Review of a nanobody against a Paenibacillus thioesterase family protein

A leucine on one of the target's strands was the most distinctive residue of the site, met by the starting nanobody through both its side chain and its backbone. The target was a thioesterase family protein from Paenibacillus, possibly one domain of it. Every structure and binding effect described here was computed, not measured.

Target sequence: MMESTWEFKVRFGETDMAGIVYYPNFYQWMDSSTHEMLRQTSYPTTILSSIKKGFPLVEAQCKFYHSLRFDDEVQVISKVKDVKNKVVVIEHRFIKKEDQQVVAEGQETRVWVSFAEGNLKAEAIPDDLRQVFMK

Starting nanobody: EVQLQASGGGLVQPGGSLRLSCAASGITISRYFMSWYRQAPGKQREVVATIFIGGSIFYQDSVEGRFTISRDMAKNTVYLQMNSLKPEDTAVYFCNALRFLGGGLDYWGQGTQVTVSS

This is the structural model for those sequences.
Amino acid sequence: MMESTWEFKVRFGETDMAGIVYYPNFYQWMDSSTHEMLRQTSYPTTILSSIKKGFPLVEAQCKFYHSLRFDDEVQVISKVKDVKNKVVVIEHRFIKKEDQQVVAEGQETRVWVSFAEGNLKAEAIPDDLRQVFMK
Amino acid sequence: EVQLQASGGGLVQPGGSLRLSCAASGITISRYFMSWYRQAPGKQREVVATIFIGGSIFYQDSVEGRFTISRDMAKNTVYLQMNSLKPEDTAVYFCNALRFLGGGLDYWGQGTQVTVSS
């Protein structure tokens, strides 16, 4: 199953008044990490609209174990957990680099869609993309 | 029972603006892909804009930059702000909710007429 790593540093604007990361940012980070994963395939997010396709979110969830603060360095390990006909499940682990602590774990479920022929429809994941996800 | 009640259509001059609303009941819009479709006389129905569960948005090329889809979770309502309207935008506009769970169930609202003419 495909795995990718993405790293970032927590920005000041991602923290609340107590200096702790505001939880919705984890959802933005999962989304960003998935887009970085797709850059390694023939279907980077930047081309999807031109081919009348999309890979929108169906469901996401996240469990939070420990806080992050401004300027913390974070590694996100994203792994394809399951590949179905039209749907992929991607899991994410957020690791604080300083001490290697897992601070959160999340999961995204995404569906392959087409806008061809004037309708939004769920479609089978392209075979070449499926093969990359399953490696 | 699921109902999608579209409103806000009307007659407007070229260059004008309208705001369509789609009030949903029987579903929670955050669990659905919410779309606006339109159908002009003698033409096939076509998707105009979609807002996905995670908030990403698709626009048909002919409306991008002029139309804005949005949603209000508290009111369970989806909007289409239509600016710089052209005669080509004349159509019946429909709200659609697509639930991806076990094969993709669609719900359709009644249409609201938009007419752009001088």
């Amino acid at each position: 199953m495909m795995e990718s790593t993405w790293e970032f540093k927590v920005r000041f604007g991602e923290t609340d008044m107590a200096g702790i990361v505001y939880y919705p940012n984890f959802y933005q980070w999962m989304d960003s990490s998935t887009h970085e994963m797709l850059r390694q395939t023939s279907y980077p997010t930047t081309i999807l609209s031109s081919i009348k396709k999309g890979f929108p979110l169906v469901e996401a969830q996240c469990k939070f174990y420990h806080s992050l603060r401004f300027d913390d360095e974070v590694q996100v390990i994203s792994k394809v957990k399951d590949v179905k006909n039209k749907v992929v499940v991607i899991e994410h682990r957020f690791i604080k680099k300083e001490d290697q602590q897992v601070v959160a774990e999340g999961q995204e479920t995404r569906v392959w869609v087409s806008f061809a022929e004037g309708n939004l429809k769920a479609e089978a994941i392209p075979d070449d993309l499926r093969q990359v996800f399953m490696k | 029972e699921v109902q999608l009640q579209a409103s806000g259509g009307g007659l407007v001059q070229p260059g004008g603006s309208l705001r369509l609303s789609c009030a949903a009941s029987g579903i929670t819009i955050s669990r659905y892909f919410m779309s606006w479709y339109r159908q002009a006389p003698g033409k096939q129905r076509e998707v105009v804009a979609t807002i996905f569960i995670g908030g990403s948005i698709f626009y048909q090329d002919s409306v991008e930059g002029r139309f804005t889809i949005s949603r209000d979770m508290a009111k369970n309502t989806v909007y289409l702000q239509m600016n710089s309207l052209k005669p080509e935008d004349t159509a019946v506009y429909f709200c659609n909710a697509l639930r991806f769970l076990g094969g993709g169930l669609d719900y359709w609202g009644q249409g609201t007429q938009v007419t752009v003419s001088s």

Residues are numbered sequentially along each chain, without an antibody scheme. The leucine was target Leu120, and the binder's Phe33, Phe52 and Leu98 lay against it while framework Tyr37 hydrogen-bonded to its backbone. Binder Phe58 rested on target Phe115, and Phe100 on target Val58, Val111 and Ala122. At the edge, binder Val47 made a backbone hydrogen bond with target Gly118, and Asp61 formed a salt bridge with target Lys52. Each mutant was compared with the working design, the best so far, which initially was the starting nanobody.

1. F52Y, in CDR2, made predicted binding much weaker. Binder Phe52 had sat against target Pro56, Phe115 and Leu120, whereas the mutant could not be placed reliably on the target. Tyrosine adds only a hydroxyl, so this nonpolar spot may have had neither room nor a hydrogen-bond partner for it.

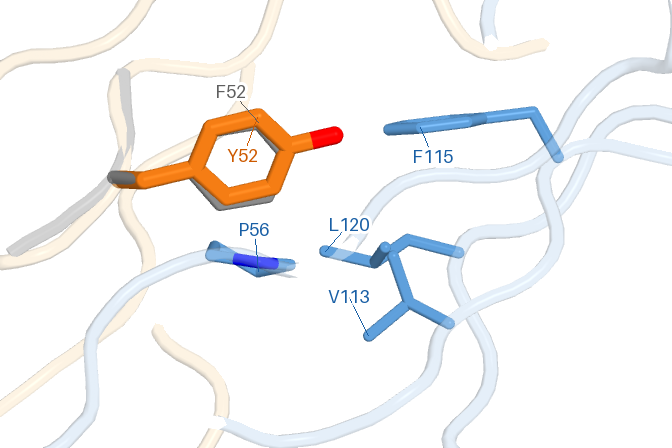
F52Y overlaid on the earlier pose near target Pro56, Val113, Phe115 and Leu120, with the old side chain gray, the new one orange and target residues blue. Throughout, dashed lines are the polar contacts of just the one model drawn; the text counts only contacts that most of the models share.

2. S35D in CDR1 and I53R in CDR2 together gave a far poorer predicted binder. Binder Ser35 had only grazed target Leu120, and Ile53 had brushed target Leu57 and Val58. No dependable pose emerged. Both mutations brought charge next to hydrophobic side chains, where shedding water is costly, but their effects could not be separated.

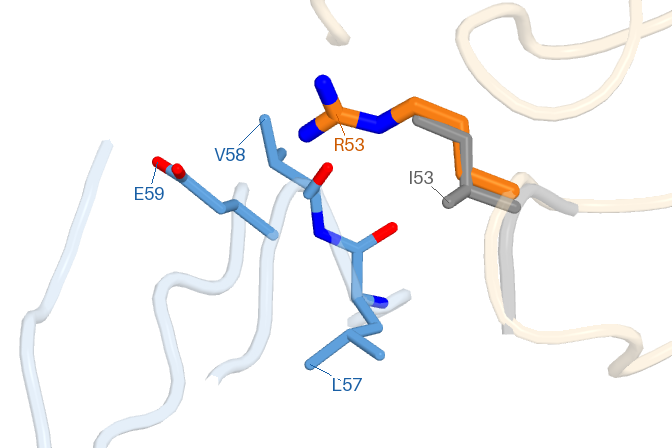
I53R overlaid on the earlier pose, beside target Leu57, Val58 and Glu59.

3. With F33R, in CDR1, predicted affinity fell sharply. The binder's ring had bridged target Pro56, Val111 and Leu120, and with arginine the binding mode became uncertain. That surface offered no acidic partner, so trading a broad nonpolar face for a charged group probably undermined the centre of the interface.

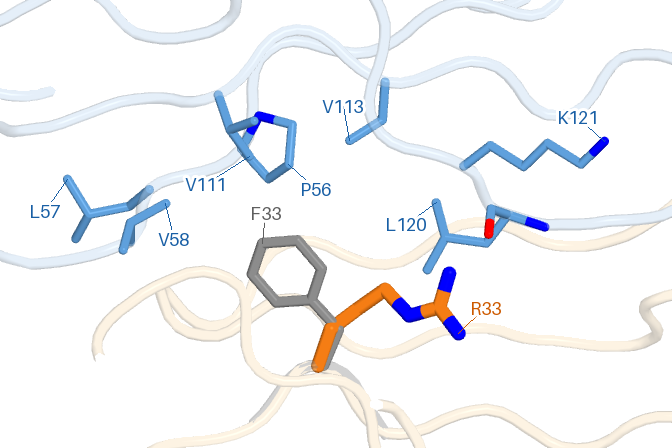
F33R overlaid on the earlier pose, with target Pro56, Val58, Val111 and Leu120 among the residues drawn.

4. L98Y, in CDR3, came out behind in the prediction. Binder Leu98 had made a leucine-to-leucine contact with target Leu120, while the mutant had no trustworthy placement. A longer, rigid ring with a polar tip may have fitted this space less well.

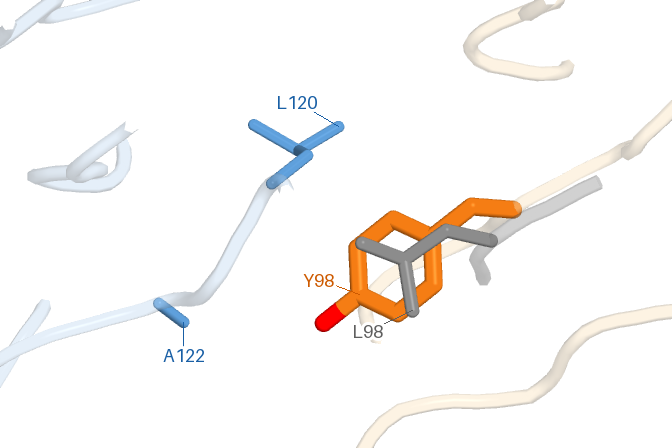
L98Y next to target Leu120 and Ala122.

5. Combining S35A with F52I was predicted to weaken binding greatly. The modelled complex was too uncertain to show what replaced the light touch of binder Ser35 on target Leu120, or the contacts of Phe52 with target Pro56, Phe115 and Leu120. Isoleucine is hydrophobic but may not have covered what the flat ring did, although the alanine could also have contributed.

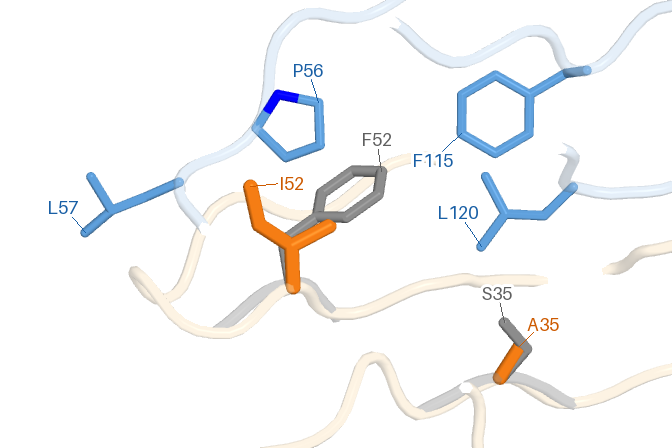
F52I and S35A overlaid on the earlier pose, near target Pro56, Leu57, Phe115 and Leu120.

6. Y32F, in CDR1, made predicted binding stronger. Neither tyrosine nor phenylalanine kept up a contact with the target, so direct interactions did not explain the gain. Elsewhere, binder Val47 came against target Asn119, and Leu101 against target Glu59. Removing the hydroxyl may have let the loops settle differently. This mutant became the working design.

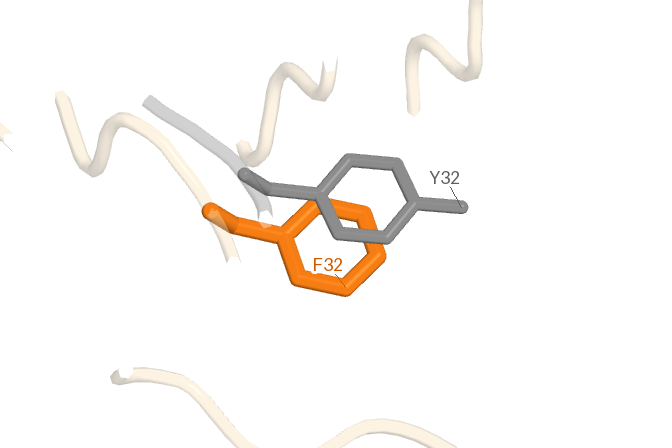
Y32F, with no target residue near enough to be drawn.

7. T50D, in CDR2, fell far behind in the prediction. Binder Thr50 had been in marginal contact with target Phe115 and Leu120, and the aspartate mutant found no convincing pose. Even a lightly touching position can be enclosed on binding, and a carboxylate beside these nonpolar residues would probably have lost water without compensation.

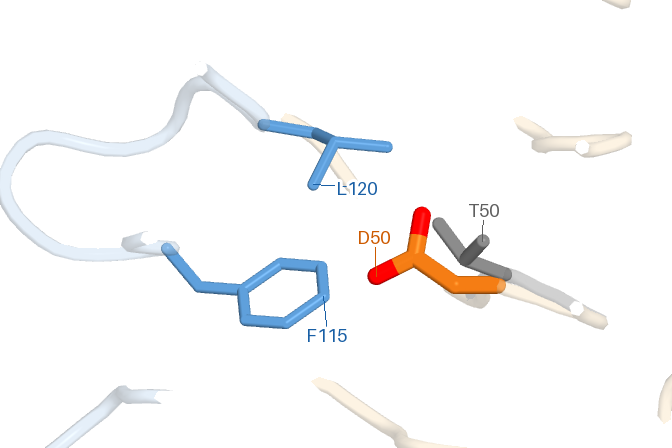
T50D overlaid on the earlier pose, beside target Phe115 and Leu120.

8. Predicted affinity dropped steeply with F58S, in CDR2. Binder Phe58 had lain against the ring of target Phe115, and with serine the nanobody's position was poorly defined. A small polar side chain presumably could not supply that hydrophobic cover.

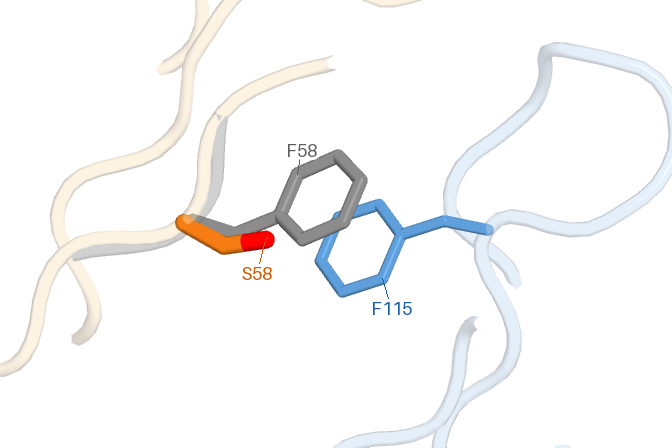
F58S overlaid on the earlier pose, next to target Phe115.

9. F52W produced a much poorer predicted binder. The fit of binder Phe52 against target Pro56, Phe115 and Leu120 gave way to an unreliable pose. Since tyrosine had also fared badly, as had isoleucine in a double mutant, the site seemed to need phenylalanine's particular size and shape.

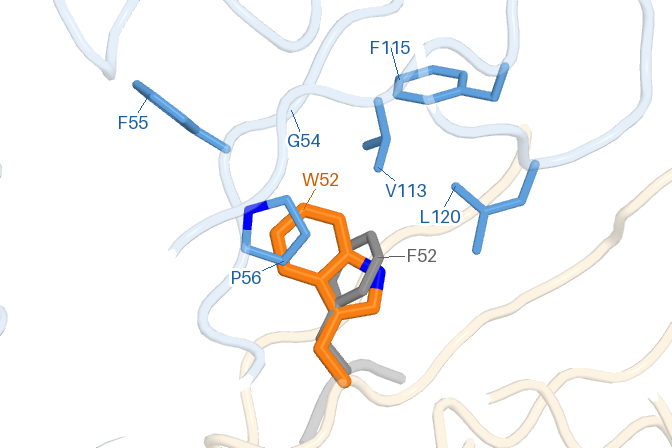
F52W with target Gly54, Phe55, Pro56, Val113, Phe115 and Leu120.

10. F58G was predicted to weaken binding. Glycine kept only a faint contact with target Phe115, and binder Leu98 also lost its hold on target Leu120. This again suggested that the position needed a hydrophobic side chain. The contacts did not explain why glycine cost less than serine.

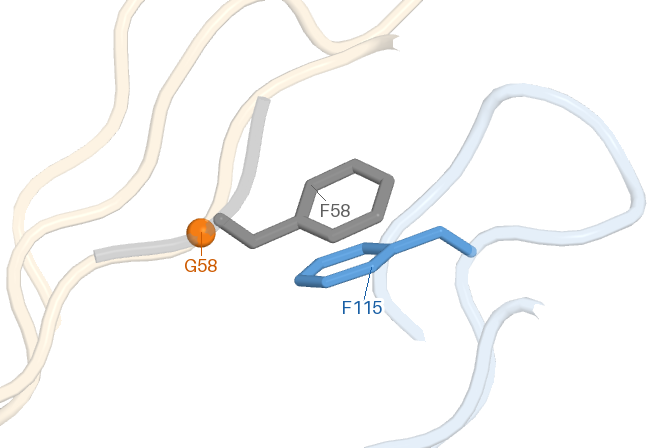
F58G beside target Phe115.

11. For S35W, predicted binding was far weaker. Binder Ser35 had just reached target Leu120, and the tryptophan mutant was not docked with any certainty. The light contact evidently did not signal a large cavity, and the indole probably crowded the leucine or neighbouring binder residues.

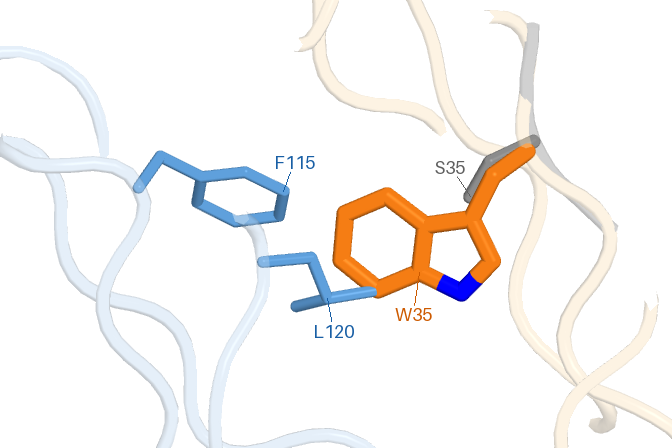
S35W overlaid on the earlier pose, near target Phe115 and Leu120.

12. F100L and G103E, both in CDR3, together raised predicted affinity. In the working design, binder Phe100 had touched target Val87, Val111 and Ala122; leucine kept the valine at 111 and the alanine. Position 103 had no lasting target contact before or after, and binder Val47 lost its contact with target Asn119. These losses did not account for the gain. Leucine may have fitted more easily, or glutamate may have restrained the loop, but neither was tested alone. Both were carried into the working design.

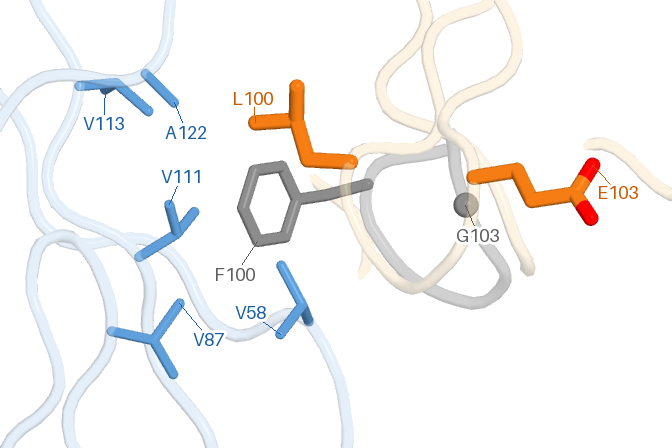
F100L and G103E, with target Val58, Val87, Val111, Val113 and Ala122.

13. G54L with F58I, both in CDR2, left predicted binding about the same. Binder Gly54 had skimmed target Leu57, whereas leucine lay against both Leu57 and Asp31 of the target. Isoleucine at binder position 58 preserved the contact with target Phe115. The added contact brought no net benefit, although opposing effects could have cancelled. Neither mutation was kept.

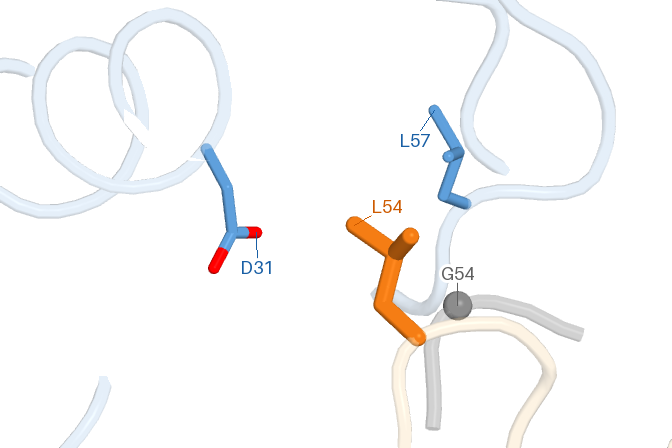
G54L beside target Asp31 and Leu57.

14. F58L came out ahead in the prediction. Leucine retained the contact with target Phe115 and also reached target Lys52. Binder Val47 and Thr50 now pressed against Phe115, and Val47 regained target Asn119, while binder Phe52 lost its contact with Phe115. A smaller, still hydrophobic side chain apparently let its neighbours close around the target's ring, while giving cover that serine and glycine could not. The mutation joined the working design.

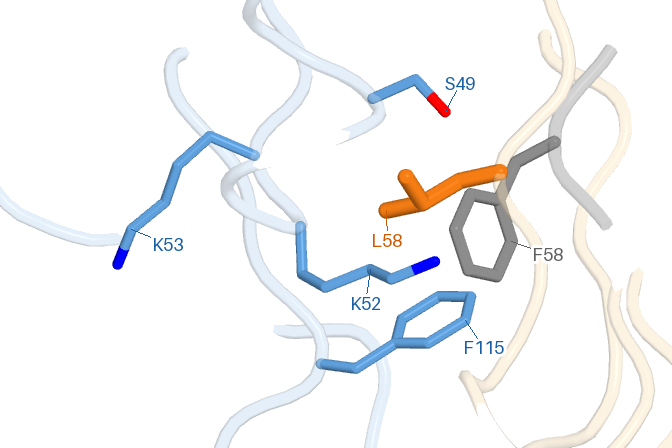
F58L with target Ser49, Lys52, Lys53 and Phe115.

15. F33V and T50N together lowered predicted affinity by a wide margin. Binder Phe33 had spanned target Pro56, Val58, Val111 and Leu120, and Thr50 had nestled against target Phe115 and Leu120. No credible pose remained. Valine has less reach than the ring, and asparagine puts a polar amide against nonpolar surface, so either or both could have been responsible.

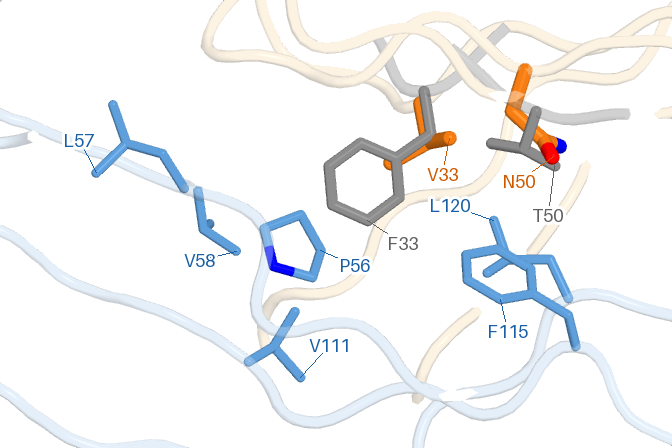
F33V and T50N near target Pro56, Leu57, Val58, Val111, Phe115 and Leu120.

The best design overall was the mutant from trial 14, carrying Y32F, F58L, F100L and G103E. It was a far better predicted binder than the start, although its modelled interface was only moderately confident.

Final nanobody: EVQLQASGGGLVQPGGSLRLSCAASGITISRFFMSWYRQAPGKQREVVATIFIGGSILYQDSVEGRFTISRDMAKNTVYLQMNSLKPEDTAVYFCNALRLLGEGLDYWGQGTQVTVSS

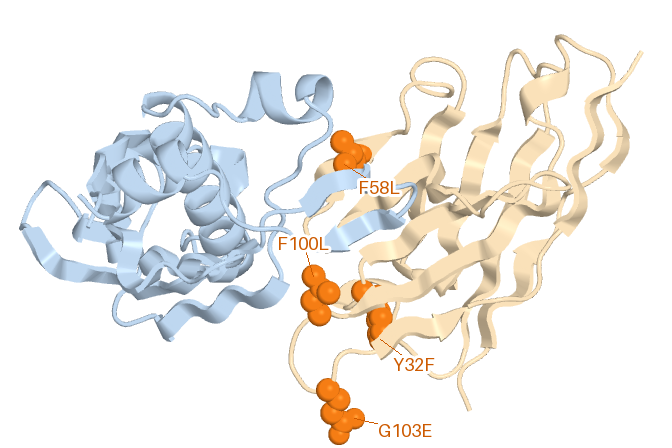
The whole final complex, with the target pale blue, the binder pale orange and side chains that differ from the start as orange spheres.

The predictions favored close nonpolar packing around target Leu120, Pro56 and Phe115. On the binder, that meant phenylalanine at 33 and 52, leucine at 98, and a substantial hydrophobic side chain at 58, with leucine preferred. Ser35 and Thr50 fared better than every mutant that replaced them. Leu100 against target Val111 was favored in combination with Glu103, and Phe32 was favored without steadily touching the target.

Polar contacts lay around this core in the final model: binder Tyr37 and Val47 hydrogen-bonded to the backbone of target Leu120 and Gly118, respectively, while target Lys52 formed salt bridges with binder Asp61 and Glu64 and a hydrogen bond with the backbone of Tyr59. Those binder residues were never mutated, so their importance was untested. The predictions argued against charge beside the hydrophobic patch, larger side chains at 35, 52 or 98, and cutting position 58 down to serine or glycine.